# Side-chain changes in a nanobody against a Moorena DUF433 protein

A binder at this site must cover a patch of methionine, alanine and tyrosine side chains while accommodating the acidic and basic residues around it. The target is a DUF433 domain-containing protein from an unclassified Moorena, and the binder is a nanobody (VHH).

Target sequence: MSIQQITTEYIAIDPDYCYGKPRIAGTRMPVAAIAEMYLEMKESLEEIAHKYDLSLAQVHGAMAYYTKGNREQGTGNRE

Starting nanobody: EVQLVESGGGLVQAGGSLRLSCVASGITSDMDQTAWYRQPPGNERDWVATILPTGTTYADSVKGRFTVSRDNAKNTLYLQMNSLEPEDTATYYCWDILRLIWGQGTLVTVSS

Predicted complex (target, then binder):
């Protein structure tokens, strides 16, 4: 079964953690950390999930969220 | 405000041992979600090991040779590297995963 939706179900924003930046819900793993591992360090999403004890759904959810946020950043600097 | 400073790198012969330190300075020093990475010359950063609240994990290439430990009193994470091989040559970085902060790196050179 694949997880098709990008939802807050997998992503939490909490002002007490990561300076309010998005993280995987129920963990202290920032979305940006997942993105850095996948995009910059060329780790597979399966490797990331395995070594950080995350599900593939969580890691895919983080990347989907990151991609949407990156697209929003590219369209404006609204402040 | 939080800074990570690696140290302990240097030149070591194959088969030797080295212990790296990652010291967190600044106001917050929560190191229960910190990783070691390394970047061989001309290559991408490779994952080495991660300390999590649930335990420590290692890349297959370093299992049995490298050990991560933490000294909470000193806000320091250690990487003990044994049985070093030339392919372990790299700049070693610690990464505060929660705060997305990298250290400056410490160079390890393993000569054959």
């Amino acid at each position: 079964m694949s997880i098709q939706q990008i939802t807050t179900e997998y992503i939490a924003i909490d002002p007490d953690y990561c300076y309010g930046k998005p993280r995987i819900a129920g963990t202290r793993m920032p979305v940006a950390a997942i993105a850095e591992m996948y995009l910059e360090m060329k780790e597979s999403l399966e490797e990331i999930a395995h070594k950080y004890d995350l599900s593939l759904a969580q890691v895919h959810g983080a990347m989907a969220y990151y991609t949407k946020g990156n697209r929003e950043q590219g369209t404006g600097n609204r402040e | 405000e939080v800074q990570l400073v690696e140290s302990g790198g240097g030149l070591v012969q194959a088969g030797g041992s080295l212990r790296l330190s990652c010291v967190a300075s600044g106001i917050t020093s929560d190191m229960d979600q910190t990783a070691w990475y390394r970047q061989p010359p001309g290559n991408e950063r490779d994952w080495v090991a991660t300390i999590l609240p649930t335990g420590t994990t290692y890349a297959d290439s370093v299992k049995g040779r490298f050990t991560v430990s933490r000294d909470n009193a000193k806000n320091t994470l250690y990487l003990q590297m044994n049985s070093l091989e030339p392919e372990d040559t790299a700049t070693y970085y610690c990464w505060d995963i929660l705060r997305l902060i990298w250290g400056q790196g410490t160079l390890v050179t393993v000569s054959s």

All structures and effects described here are computed predictions, unconfirmed by experiment. Numbering is sequential along each chain and follows no antibody scheme. Each step alters the baseline, the best design up to that point, and is compared with it.

## Step 1: T57→V, I97→D, L98→V, R99→K

With T57→V in CDR2 and I97→D, L98→V and R99→K in CDR3, predicted binding is much weaker. In the baseline, binder I97 rests against target M29 and Y52, and L98 against target C18 and R28, while T57 and R99 only graze the surface. The variant cannot be placed reliably, so its contacts are unknown. Burying an aspartate among nonpolar groups is a plausible cost, though no change is isolated. The starting design remains the baseline.

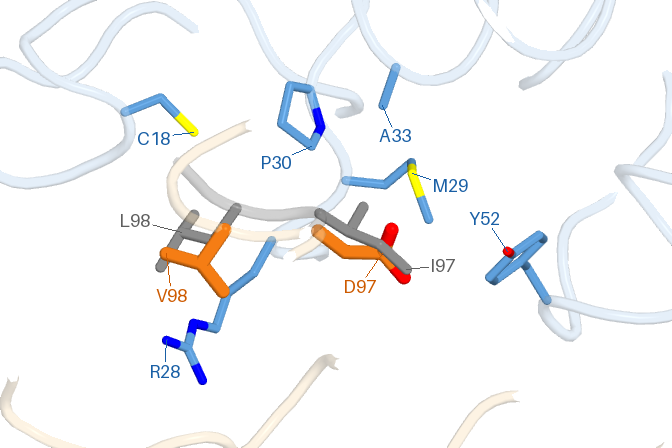
I97→D and L98→V, overlaid on the earlier pose near target C18, R28, M29 and Y52, with old side chains gray, new ones orange and target residues blue. Here and below, any dashes link polar atoms that lie close in one sampled model; some don't hold up in repeat predictions, and the text doesn't count them.

## Step 2: T57→K, I97→V

Pairing T57→K with I97→V has a positive predicted effect. Where threonine hardly reaches target K51, lysine forms a salt bridge with target D53, and the smaller V97 still meets target M29 and Y52. Binder T54 gains a hydrogen bond to D53, while Q33 and T50 lose theirs and L98 leaves target C18. The new charge pair may outweigh these losses, but either change could be responsible. Both enter the baseline.

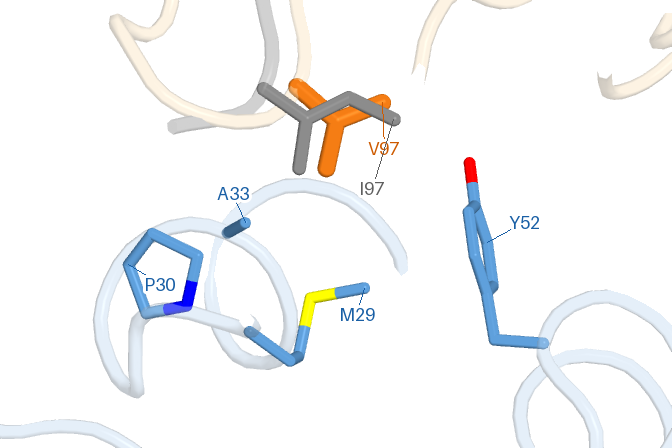
I97→V beside target M29, P30, A33 and Y52.

## Step 3: D30→E, L100→V

Computed binding stays about level after D30→E in CDR1 and L100→V in CDR3. Glutamate preserves the salt bridge to target R28. Valine, like leucine, covers target A32 and A33, and it also touches E36. Each change conserves the character of its side chain, which probably explains the tolerance. Neither is kept.

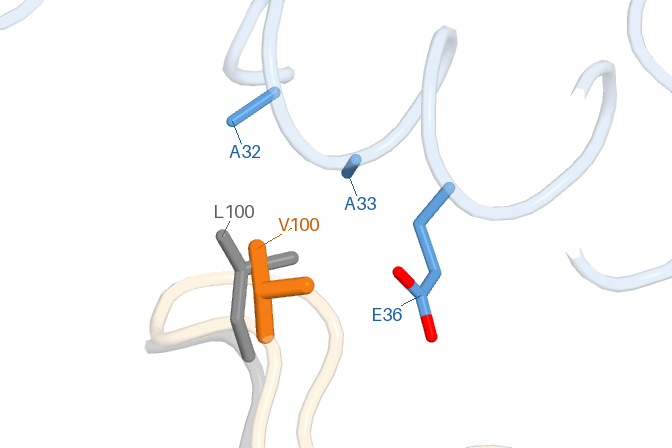
L100→V beside target A32, A33 and E36.

## Step 4: T50→V, L52→Y, T54→K, V97→L

A variant with T50→V, L52→Y and T54→K in CDR2, plus V97→L, is predicted to bind worse. The pose shifts: binder position 50 moves from target Y52 to M41, and position 97 from target M29 and Y52 to M37. The binder's new tyrosine hydrogen-bonds to target E43, while framework Y37 loses its bonds to target E43 and K51. Binder K54 pairs with target D53, but the new contacts apparently fail to repay those displaced. The baseline stands.

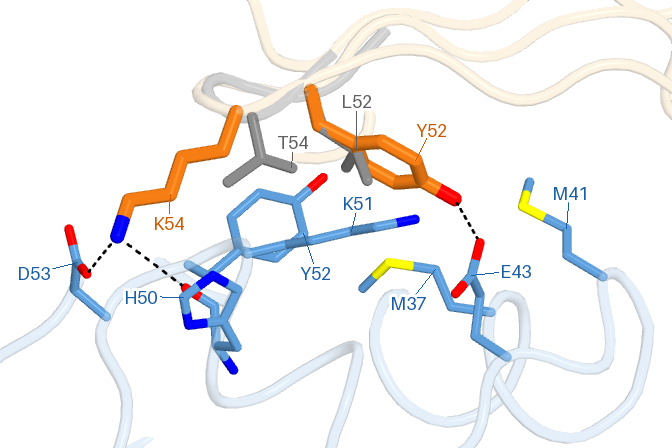
L52→Y and T54→K near target E43, K51, Y52 and D53, with the old binder overlaid on the new pose.

## Step 5: K57→H, W95→M

Computed binding goes down with K57→H and W95→M. In CDR3, W95 lies across target helix residues E36, M37 and M41, whereas methionine merely brushes target Y52. Histidine reduces the salt bridge with target D53 to a hydrogen bond, and binder W102 loses its bond to target E36. Losing either the broad ring or the full charge could matter, and both changes are dropped.

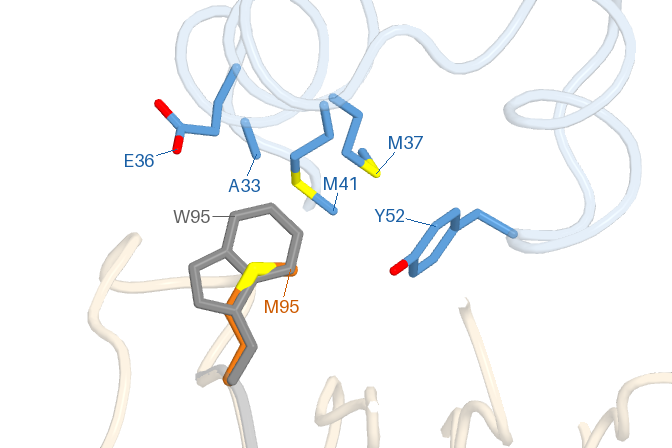
W95→M among target E36, M37, M41 and Y52.

## Step 6: D30→S

On its own, D30→S leaves predicted binding essentially unchanged. Serine gives up the salt bridge to target R28 and finds no stable partner. That bridge therefore seems dispensable, perhaps because binder D32 also pairs with R28. The baseline keeps D30.

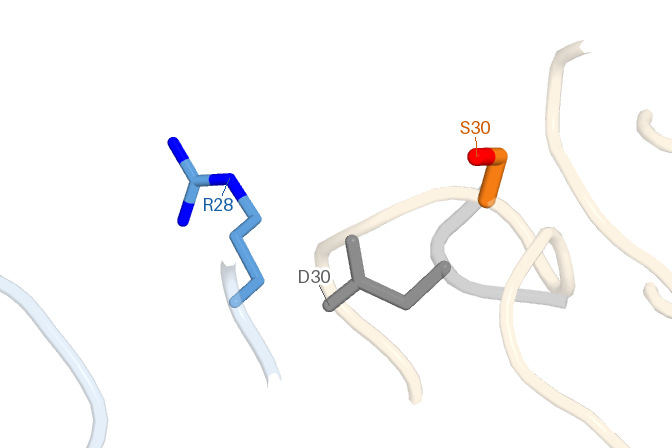
D30→S beside target R28.

## Step 7: G55→T

The predicted effect of G55→T in CDR2 is neutral. Glycine has no lasting contact, and threonine only skims target D53, while binder T54 loses its hydrogen bond to that residue. A small gain and a small loss may cancel. The change is not adopted at this step.

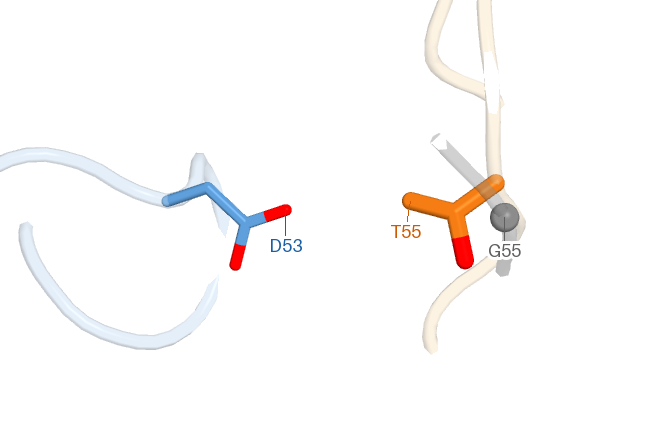
G55→T beside target D53.

## Step 8: W95→L, V97→L

Predicted binding is weaker when CDR3 carries W95→L and V97→L. L95 holds none of tryptophan's contacts with the target helix, and L97 keeps target Y52 but loses M29. Binder Q33 regains its bond to the target R28 backbone, while W102 loses its bond to target E36. As in step 5, a smaller nonpolar residue seems unable to replace the indole, although V97→L may contribute. Neither change is retained.

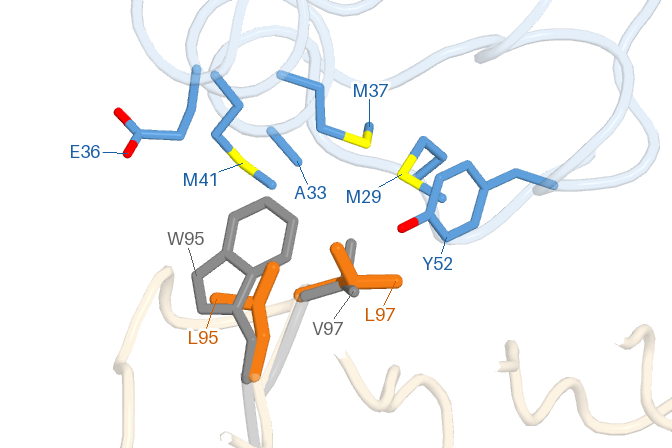
W95→L and V97→L near target M29, E36, M37, M41 and Y52.

## Step 9: M31→L, Q33→F, T34→A, L52→V

Combining M31→L, Q33→F and T34→A in CDR1 with L52→V in CDR2 makes computed binding go up. Glutamine 33 only grazes target R28 and M29, but phenylalanine settles against target M29 and Y52. Binder V52 keeps target Y52 and releases D53, which also loses its hydrogen bond from binder T54. Positions 31 and 34 have no stable contact before or after. An aromatic ring suits methionine and tyrosine neighbours, making F33 the likeliest contributor, though it is not tested alone. All four changes join the baseline.

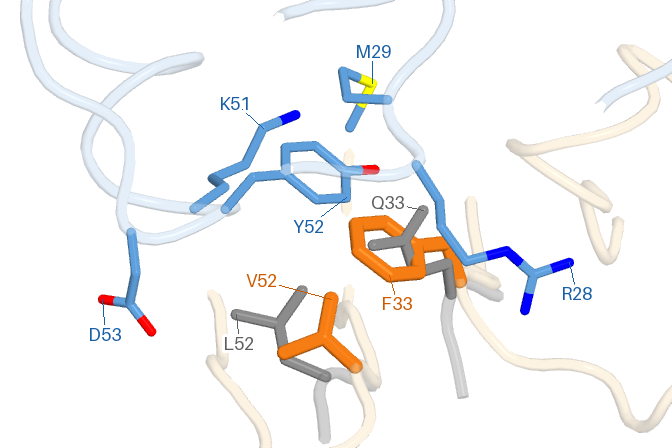
Q33→F and L52→V near target R28, M29, Y52 and D53.

## Step 10: D32→E, V52→L, R99→V, L100→A

Together, D32→E, V52→L, R99→V and L100→A have a strongly negative predicted effect. Binder E32 still pairs with target R28, L52 regains target D53, and position 99 stays in marginal contact with target Y19. Alanine, however, loses leucine's hold on target A32 and A33, and binder Y37 loses its bond to target K51. Uncovering those alanines is a reasonable suspect, since valine covers them in step 3 without apparent penalty. The baseline is unchanged.

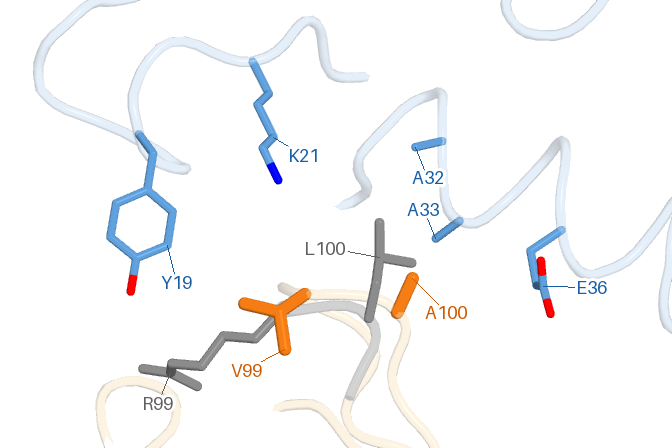
L100→A and R99→V near target Y19, A32 and A33.

## Step 11: S29→A, P53→G, T54→S, L100→E

Computed binding falls steeply with S29→A, P53→G, T54→S and L100→E. Binder position 100 trades its packing against target A32 and A33 for a salt bridge with K21, and W95 loses target E36. The other changed positions have little or no contact, although glycine may loosen CDR2. The charge pair appears to be poor compensation for the lost nonpolar contact, and the variant is set aside.

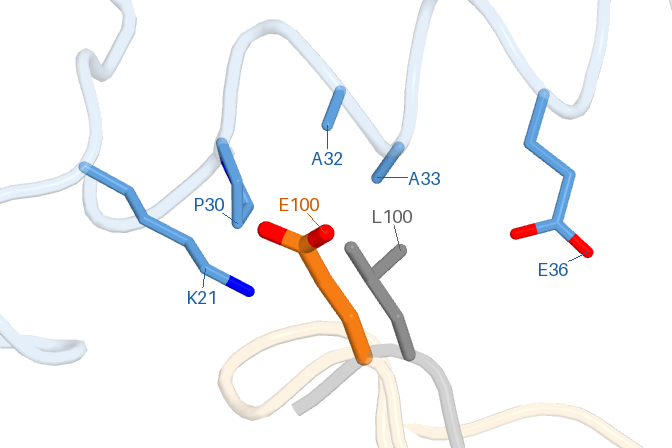
L100→E near target K21, A32, A33 and E36.

## Step 12: G55→T

Applied to the current baseline, G55→T gives stronger predicted binding. Where glycine has no stable contact, threonine now lies against target D53 and hydrogen-bonds to it. Unlike in step 7, binder T54 has no bond to D53 left to lose, which may be why the same change fares differently. T55 is carried forward.

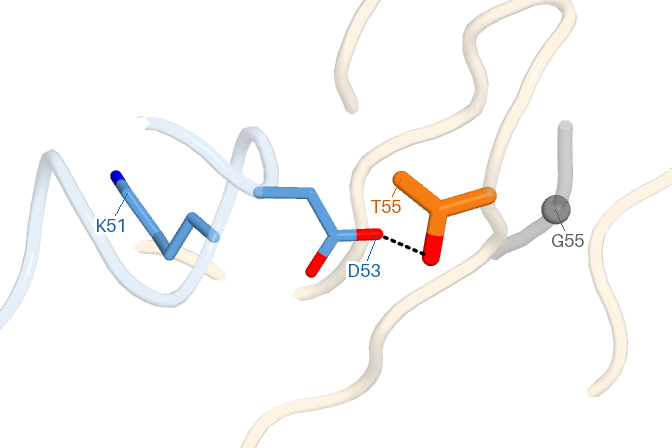
G55→T beside target K51 and D53.

## Step 13: T55→P

With T55→P, the nanobody is predicted to bind about as well as the baseline. Proline loses both the hydrogen bond and the packing at target D53, so those contacts cannot by themselves explain step 12. Both residues restrict the backbone more than glycine does, and a stiffer CDR2 might help in this background. T55 stays.

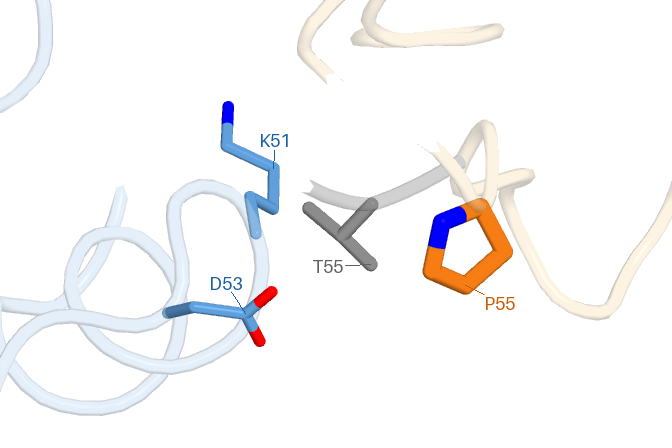
T55→P beside target K51 and D53.

## Step 14: D32→W, T54→D, V97→R, L100→R

The set D32→W, T54→D, V97→R and L100→R makes predicted binding far weaker. No dependable pose emerges, so any explanation rests on the baseline's contacts. The changes remove an acidic partner of target R28, add an acid near target D53, and place arginines where aliphatic side chains cover target M29, A32 and A33. Any of these could be costly, and none is kept.

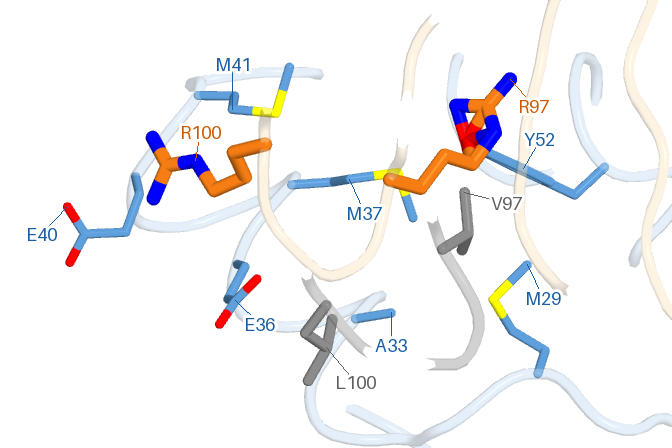
V97→R and L100→R near target M29, A33, E36 and M37.

## Step 15: W95→Y

The single change W95→Y sends computed binding sharply down. Tryptophan spans target A33, E36, M37 and M41, whereas tyrosine makes only glancing contact with E36. Binder V97 picks up target Y52 without rescuing the design. This step isolates position 95 and suggests that aromaticity is insufficient without the size and shape of the indole. W95 remains.

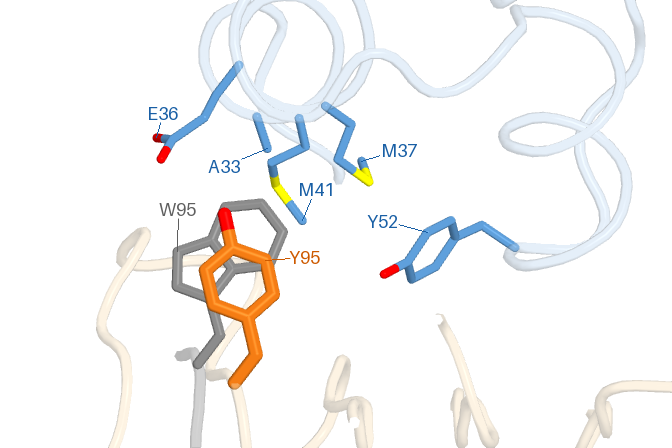
W95→Y among target A33, E36, M37 and M41.

## Step 16: S29→A, L100→E

For S29→A with L100→E, the predicted effect is large and negative. The variant has no reliable pose. Because binder S29 lacks a stable contact, the likelier cause is a carboxylate replacing the leucine over target A32 and A33. A large loss thus occurs even without the CDR2 changes of step 11. The baseline holds.

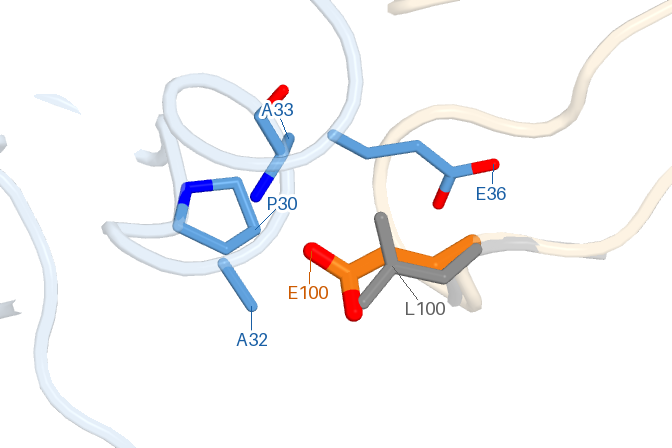
L100→E, overlaid on the earlier pose near target P30, A32, A33 and E36.

## Step 17: V97→R, L98→D

Carrying V97→R and L98→D, the nanobody is predicted to bind much worse. Arginine keeps valine's contact with target M29, reaches A33 and Y52, and hydrogen-bonds to the R28 backbone. Aspartate exchanges leucine's packing against target R28 and P30 for a salt bridge to R28. Meanwhile, binder F33 loses target M29 and Y52, and W95 loses target A33. The charged residues probably disrupt aromatic packing and are costly to strip of water. Both are discarded.

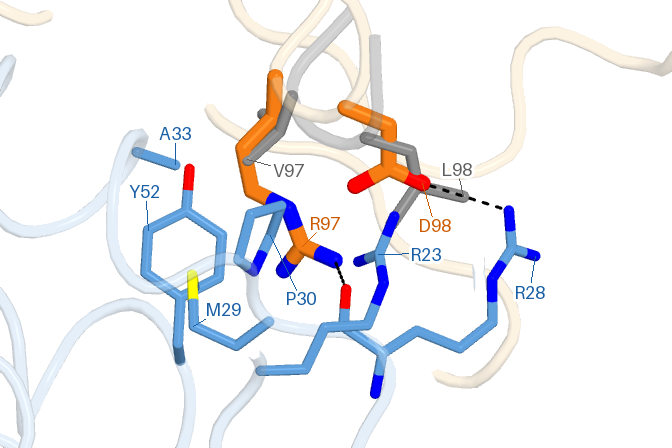
V97→R and L98→D near target R28, M29, P30, A33 and Y52.

## The final design

The best design is the baseline set in step 12, which carries M31→L, Q33→F, T34→A, L52→V, G55→T, T57→K and I97→V. Its predicted binding is much stronger than that of the starting nanobody, with moderate confidence in the modelled interface.

Final sequence: EVQLVESGGGLVQAGGSLRLSCVASGITSDLDFAAWYRQPPGNERDWVATIVPTTTKYADSVKGRFTVSRDNAKNTLYLQMNSLEPEDTATYYCWDVLRLIWGQGTLVTVSS

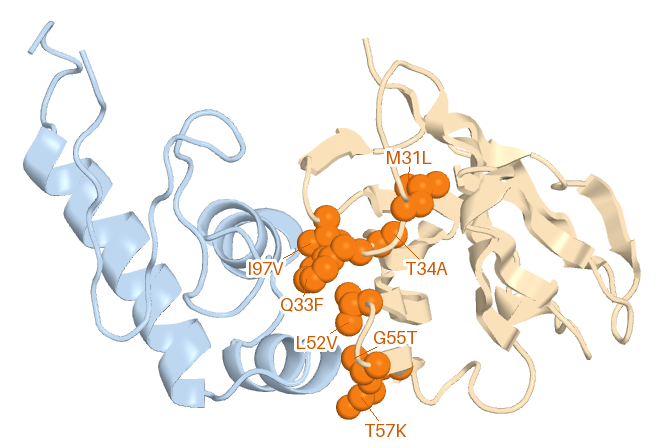
The final complex, with the target pale blue, the binder pale orange and side chains that differ from the start as orange spheres.

## What the predictions favor

The predictions favor a nonpolar core. Binder W95 against the target helix has the most direct support. Combined changes also point to phenylalanine at 33 over target M29 and Y52, a compact aliphatic residue such as valine at 97, leucine at 98, and leucine or valine at 100 over target A32 and A33. Framework Y37, W47 and W102 complete the surface but are never varied.

At the rim, the favored design presents K57 to target D53 and D32 to target R28. Threonine and proline serve about equally at binder position 55, and position 30 needs no charge. The predictions argue against smaller side chains at 95 and, from combined changes, against alanine at 100 or charge at 97, 98 or 100, even when that charge finds a salt-bridge partner.